Engineer: The site on this purine-binding chemotaxis protein from Methanomethylovorans mixes hydrophobic side chains with charged ones, across strands and a short helix. How does a nanobody cover the greasy parts without burying polar groups unpaired?

The target sequence is: MNALMQKNQNTQHADSDLLQLVIFQLGDEEFGVDIMAVQEIIKMPAITAIPQVPEYVTGVINLRGRIIVVIDLGKKFNILSSEKNEEYKVIVVELGDQVIGMMVDSVSEVLRIPGTSVDPAPDIIASAVSSNYIQGVGKLDDRLLILLDLRNVLSEHETKELYQYV

The starting nanobody is: EVQLVESGGGLVQPGGSLTLSCAASGSTFSRGYVAWYRQAPGKKRELVAGILGDDITDYADSVKGRFTISRDNAKNSVYLQMNSLRAEDTAVYYCAVERFTVGYTTHWGQGTLVTVSS

Predicted starting complex, target first:
């Protein structure tokens, strides 16, 4: 049906008809991303700033000997972030052959939902924001969840340019 | 390559408790997603609990409030505390690391048997 519903034929037949989502917050907005896109989640570490980078780039971190560029996802989406620094998390995502850290205000849960609970993004959302990284809208009781493909938040070109600063 | 070793299974009476351990060797868990699955005879393997990062957890409805997953990155281990055990919890329990790198692969342990019986 869609990329969010992709069956993993290599998995040993667990709940394969369920979509597993990492739920995170940016400001007052709630987002979900397929757990299969997430390499790991870490508490916000000390950041090493990089001069002359786009405003949404927070800097770099050293993750077990690997230098990872960290971006502020709220700034990338023009969403005012919360001031609760102790809740900040970095979602580590694989983008092609590169790894990027994405800073978010918090990560609240891993949620399992049927793929049938995901609707296509409404036209107004798709036209107002780049449709490349919005995969759909999940309905959770009486709230909405914007589903993202974090691997599309940065193009391959943007990712390679960020690693030129490193 | 990561190798996963489960331990802590055994025979326990209803209402009893067990702690399962999953230790990784050859590599570290980091703070990725690690899960416990179980498979009873004649049934499909099902998710029991998962942990992402230090404390973001996910539980099957059938075990909420009775089971607790935790991790200790210093010991490179993930634990499943099982309380208030019931006969329907009888199964082989598997530790799994779901890979998030190039290509897709799930790494499984060999499993540890839990039997809940009077």
């Amino acid at each position: 049906m869609n990329a969010l519903m992709q069956k993993n034929q290599n998995t040993q037949h667990a709940d394969s008809d369920l979509l597993q989502l990492v739920i995170f917050q940016l400001g007052d907005e709630e987002f979900g991303v397929d757990i299969m896109a997430v390499q790991e989640i870490i508490k916000m570490p000390a950041i090493t700033a990089i001069p002359q980078v786009p405003e949404y780039v927070t800097g770099v971190i050293n993750l077990r000997g690997r230098i990872i560029v960290v971006i502020d996802l709220g700034k990338k989406f023009n969403i005012l972030s919360s001031e609760k620094n102790e809740e900040y998390k970095v979602i580590v995502v694989e983008l092609g052959d590169q790894v990027i850290g994405m800073m978010v205000d918090s990560v609240s849960e891993v949620l399992r939902i049927p793929g049938t609970s995901v609707d296509p993004a409404p036209d107004i959302i798709a036209s107002a924001v780049s449709s490349n990284y919005i995969q759909g809208v999940g309905k959770l009781d009486d709230r909405l969840l914007i589903l993202l493909d974090l691997r599309n938040v940065l193009s391959e070109h943007e990712t390679k340019e960020l690693y030129q600063y490193v | 390559e990561v190798q996963l070793v489960e331990s802590g299974g055994g025979l326990v009476q209803p209402g009893g408790s067990l702690t399962l351990s999953c230790a990784a060797s050859g590599s570290t868990f980091s703070r990725g997603y690690v899960a416990w699955y179980r498979q009873a005879p004649g049934k499909k393997r099902e998710l029991v609990a998962g942990i992402l990062g230090d404390d973001i957890t996910d539980y099957a409805d059938s075990v909420k409030g009775r089971f607790t997953i935790s991790r200790d990155n210093a010991k490179n281990s993930v634990y499943l505390q099982m309380n208030s055990l019931r006969a329907e919890d009888t199964a082989v329990y598997y530790c799994a690391v779901e890979r998030f790198t190039v290509g897709y692969t799930t790494h499984w342990g060999q499993g540890t048997l839990v039997t809940v019986s009077s």

Analyst: Every structure and outcome here is computed, and none comes from a measurement. Numbering runs sequentially along each chain, without an antibody scheme. At the start, the binder's CDR2 lies across the target's strands, CDR1 reaches target Gln20, Ile35, Ile41 and Ile42, and CDR3 sits by the helix carrying target Met36. Each trial edits the binder and is compared with the template, the best design so far.

Engineer: Is Gly53Asp, in CDR2, an improvement over the starting template?

Analyst: No, it's predicted to be a large step backward. Gly53 only grazes target Ile41, and with aspartate the complex has no reliable arrangement. Glycine may be needed for its small size or its backbone freedom.

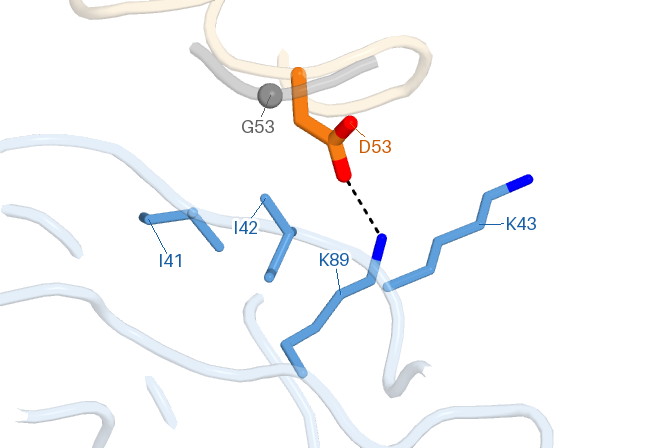
Gly53Asp, with the old residue in gray, the new in orange, and target Ile41, Ile42, Lys43 and Lys89 in blue. Throughout, dashed lines are the polar contacts of just the one model drawn; a bond that most other predictions lack is treated as absent in the text.

Engineer: Should Leu52Phe, next door, be avoided?

Analyst: Yes, predicted binding drops sharply. Leu52 rests on a hydrophobic patch formed by target Val22, Ile41 and Val110, while the variant cannot be placed with confidence. Phenylalanine is hydrophobic too, so its broad, flat ring is probably a poor fit in shape.

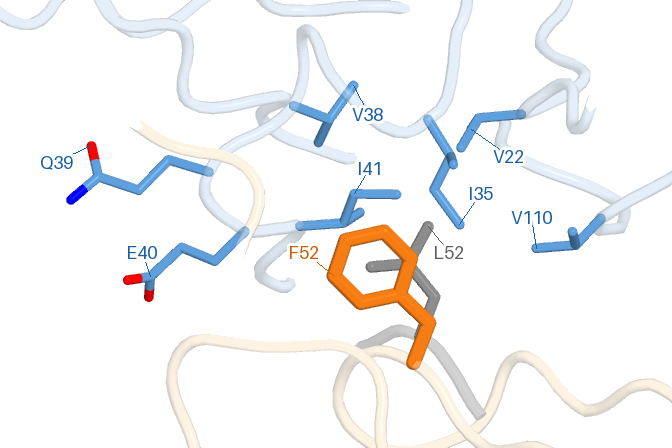
Leu52Phe among target residues including Val22, Ile41 and Val110.

Engineer: I'm tempted to drop Leu52Met from the panel. Would that mean missing a better binder?

Analyst: No, drop it; expected binding declines steeply. Leucine's seat on that patch gives way to an uncertain placement. Methionine is close in size but unbranched and more flexible, which suggests the patch prefers leucine's compact, forked shape.

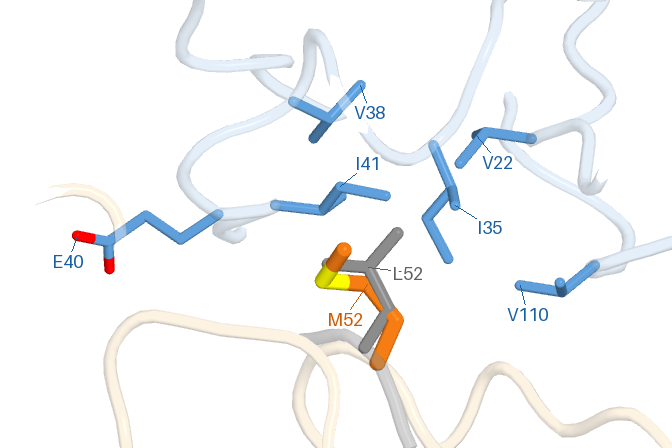
Leu52Met with target Val22, Ile35, Ile41 and Val110.

Engineer: Does Tyr104Ser, in CDR3, improve on the template?

Analyst: Yes, it's a predicted improvement, and Ser104 joins the template. Tyr104 leans on target Met36, whereas serine makes no lasting contact, and binder Phe100 also loses its contact with target Val38. Those losses don't explain a gain, though a small polar residue may let the loop settle more comfortably.

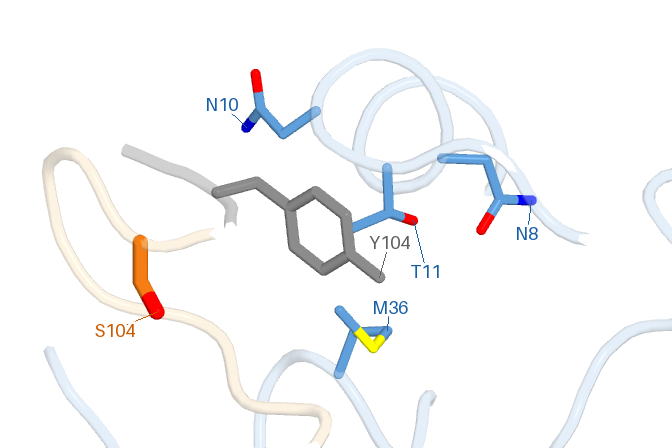
Tyr104Ser with target Asn8, Asn10, Thr11 and Met36.

Engineer: Should Arg31Leu, in CDR1, be avoided?

Analyst: Yes, modelled binding falls a long way. Arg31 forms a backbone-to-backbone hydrogen bond with target Ile41 and lies against Ile42; the leucine variant finds no convincing position. Leucine has the same backbone groups, so the trouble may be a greasy side chain in polar surroundings.

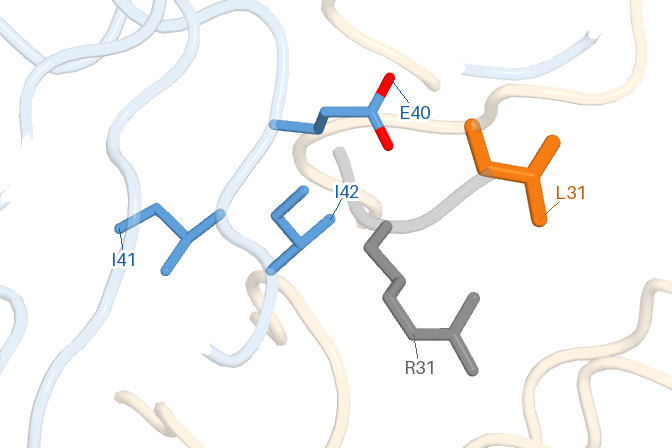
Arg31Leu, overlaid on the earlier design's pose, with target Glu40, Ile41 and Ile42.

Engineer: If I drop Phe100Trp, in CDR3, do I miss a better binder?

Analyst: No, it's predicted to bind about the same, so the template keeps Phe100. That residue now only brushes target Gln39 and Glu94. Tryptophan pairs its backbone with that of target Met36 and presses against Met36, Ala37 and Arg151. The extra contact brings no clear benefit, perhaps because accommodating the larger ring has a cost.

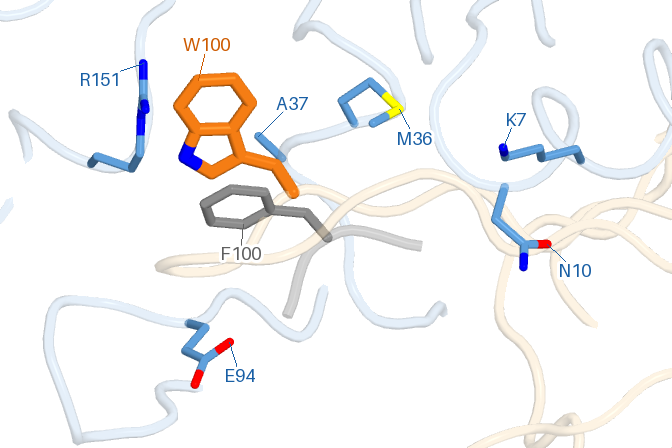
Phe100Trp with target Met36, Ala37, Glu94 and Arg151.

Engineer: Is Asp58Gly, in CDR2, an improvement?

Analyst: No, the prediction is far worse. Asp58 touches target Val110 and forms a salt bridge with Arg112, and with glycine no dependable complex emerges. Losing the charge pair is the likely cause, although a looser backbone could contribute.

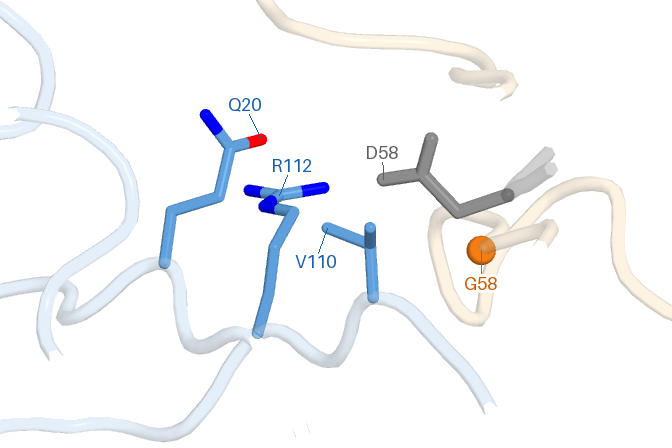
Asp58Gly with target Gln20, Val110 and Arg112.

Engineer: Should I steer clear of Val102Gly, in CDR3?

Analyst: No, it boosts predicted binding, and the template now carries Gly102 with Ser104. Valine and glycine both just skim target Glu94, so the contacts don't account for the gain. Glycine may permit a turn that the branched valine resists.

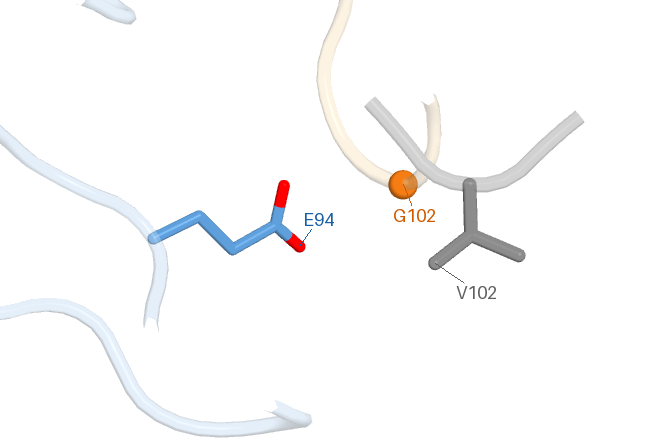
Val102Gly beside target Glu94.

Engineer: Would leaving out Glu98Tyr, also in CDR3, cost me a better binder?

Analyst: No, leave it out; predicted binding declines. Glu98 lies at the fringe of target Gln20, Ile35 and Met36, while tyrosine settles against Met36. The ring's bulk may cost more than that contact returns.

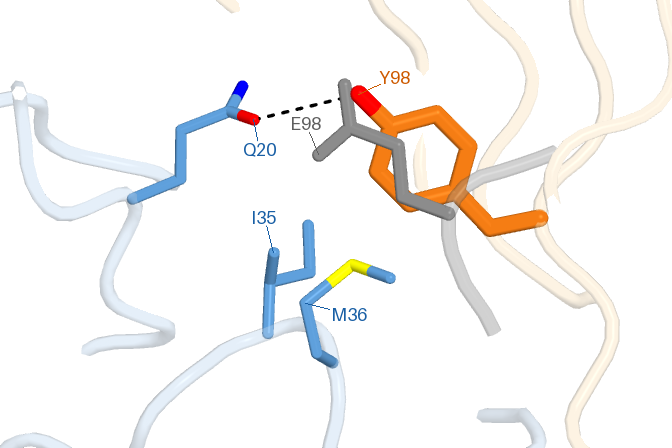
Glu98Tyr with target Gln20, Ile35 and Met36.

Engineer: Is Arg31Asn an improvement over the template?

Analyst: No, it's predicted to be on par, and Arg31 stays. Asparagine keeps the backbone pairing with target Ile41 and the contact with Ile42, while a hydrogen bond to target Glu40 becomes simple packing. Set beside the leucine result, this suggests that polarity matters here more than positive charge.

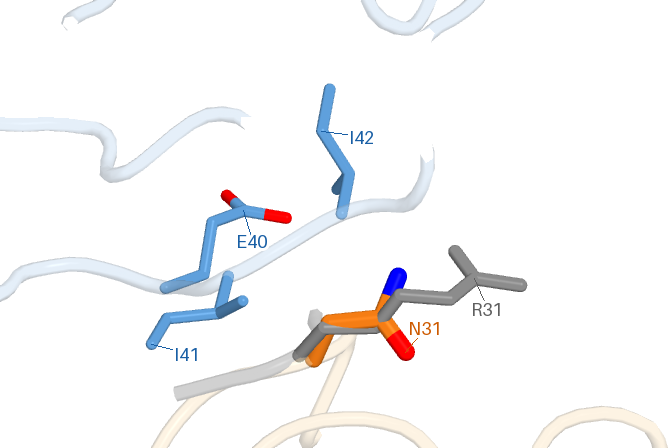
Arg31Asn with target Glu40, Ile41 and Ile42.

Engineer: Should Leu52Trp be avoided?

Analyst: Yes, computed binding drops heavily. Where leucine fits against target Val22, Ile41 and Val110, tryptophan leaves the binder without a trustworthy placement. Bulk alone can't be the whole story, since methionine fares badly too; the patch seems to select for shape.

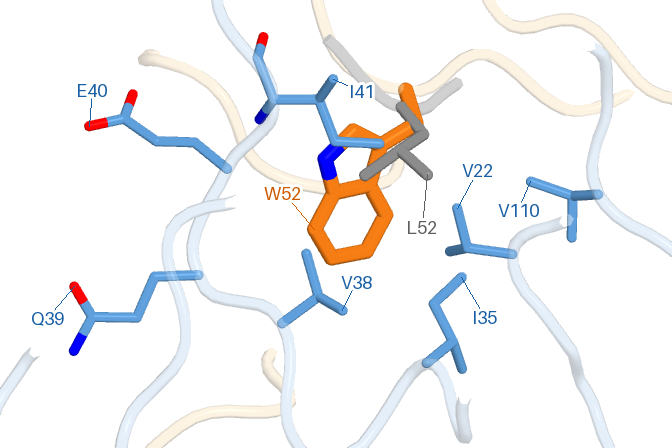
Leu52Trp with target Val22, Val38, Ile41 and Val110.

Engineer: I'm tempted to drop Asp54Lys, in CDR2. Would I miss a better binder?

Analyst: No, drop it; predicted binding is much weaker. Asp54 makes only glancing contact with target Lys43, yet the lysine variant has no well-defined docking. Reversing the charge plausibly turns attraction into repulsion, which needs no close contact.

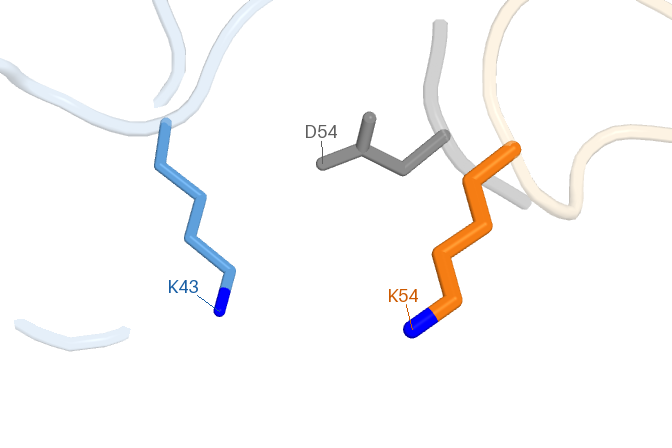
Asp54Lys beside target Lys43.

Engineer: Does Gly53Leu improve on the template?

Analyst: No, it's a major predicted setback. Glycine's light touch on target Ile41 is again replaced by an unresolved complex. With both an acidic and a hydrophobic replacement faring badly, limited room or backbone geometry is a likelier cause than charge.

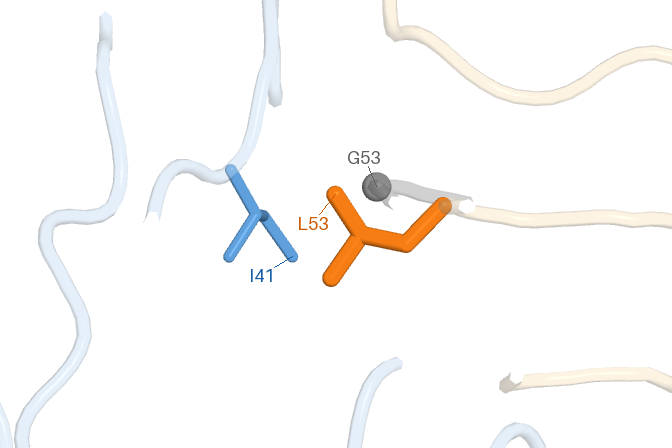
Gly53Leu beside target Ile41.

Engineer: Should Glu98Gln be avoided?

Analyst: Not necessarily; it's neutral in the prediction, and the template keeps Glu98. Glutamine rests on target Met36, which glutamate hardly reaches, and the binder shifts. Its Phe100 gains contact with target Val38 and Gln39, while its Tyr33 leaves target Val110, and these changes may cancel. The charge looks dispensable, which points to size or shape as tyrosine's problem at position 98.

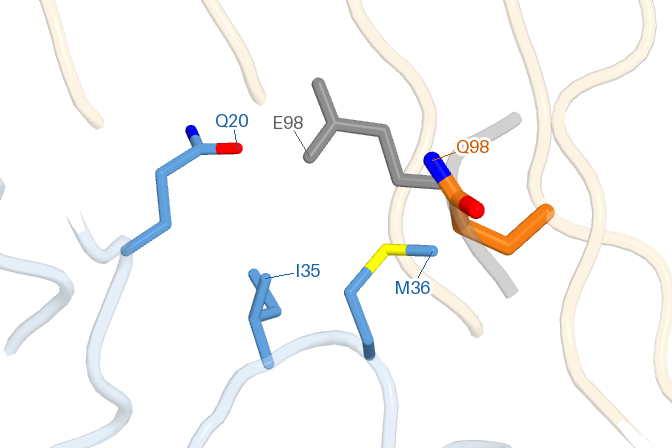
Glu98Gln with target Gln20, Ile35 and Met36.

Engineer: If I set aside Tyr33Phe, in CDR1, am I missing a better binder?

Analyst: No, expected binding is about the same, so Tyr33 remains. In the template, tyrosine lies against target Ile35 and Val110; phenylalanine meets Ile35 and Gln20. Either ring covers Ile35, so the hydroxyl appears to add little.

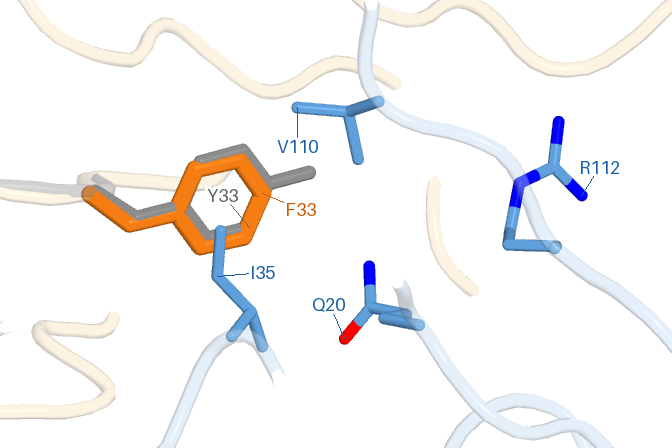
Tyr33Phe with target Gln20, Ile35, Val110 and Arg112.

Engineer: Is Phe100Tyr an improvement over the template?

Analyst: Yes, a predicted improvement, and it is carried forward. Phe100 merely grazes target Glu94. Tyrosine nestles against target Met36 and Ala37, pairs its backbone with that of Met36, and makes a backbone-mediated hydrogen bond to Gln39. Tryptophan reaches the same helix without a gain, so the Gln39 bond or the fit of a smaller, polar-tipped ring may be the difference. The comparison is imperfect, because the tryptophan variant still has Val102.

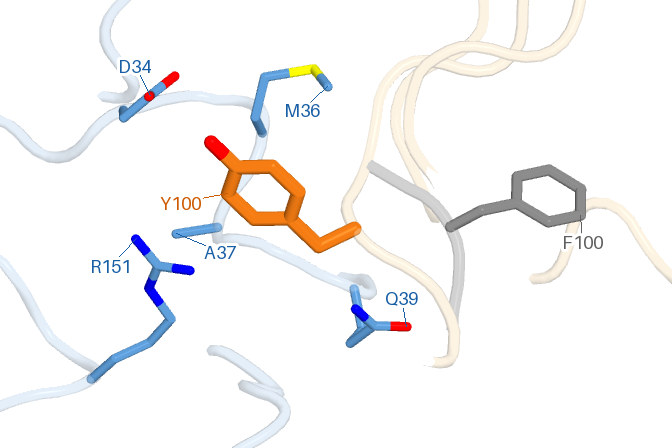
Phe100Tyr with target Asp34, Met36, Ala37, Gln39 and Arg151.

Engineer: Which design comes out best overall?

Analyst: The one combining Tyr104Ser, Val102Gly and Phe100Tyr, all in CDR3. It is predicted to be far better than the start, with a confidently modelled interface.

Its sequence is: EVQLVESGGGLVQPGGSLTLSCAASGSTFSRGYVAWYRQAPGKKRELVAGILGDDITDYADSVKGRFTISRDNAKNSVYLQMNSLRAEDTAVYYCAVERYTGGSTTHWGQGTLVTVSS

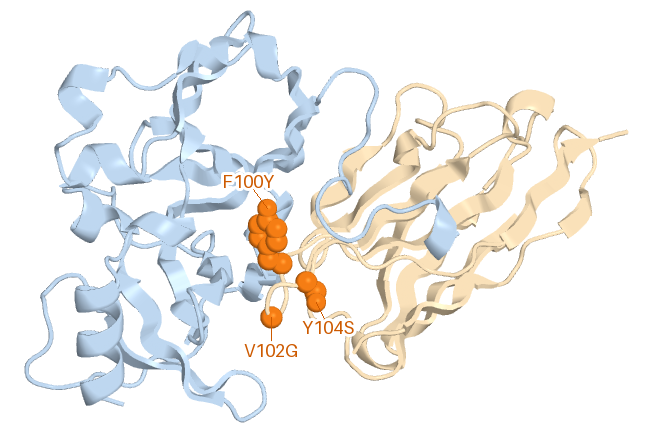
The whole final complex, with the target in pale blue, the binder in pale orange and the side chains that differ from the start as orange spheres.

Engineer: So what does this target want from a binder?

Analyst: On the strands, the predictions favor a closely fitted CDR2. That means Leu52 on the target's Val22, Ile41 and Val110, glycine at 53, and acidic residues at 54 and 58 facing target Lys43 and Arg112. Binder Ile56 also covers target Val107 and Glu109, and framework Leu47 meets target Arg112, though no trial tests either.

In CDR1, they favor a polar residue at 31, its backbone paired with target Ile41, and accept either tyrosine or phenylalanine at 33 over target Ile35. In CDR3, they favor tyrosine at 100 against target Met36 and Ala37, small residues at 102 and 104, and glutamate or glutamine at 98.

They argue against aromatics or methionine at binder position 52, a side chain at 53, a positive charge at 54, losing the acid at 58, leucine at 31 and a bulky ring at 98.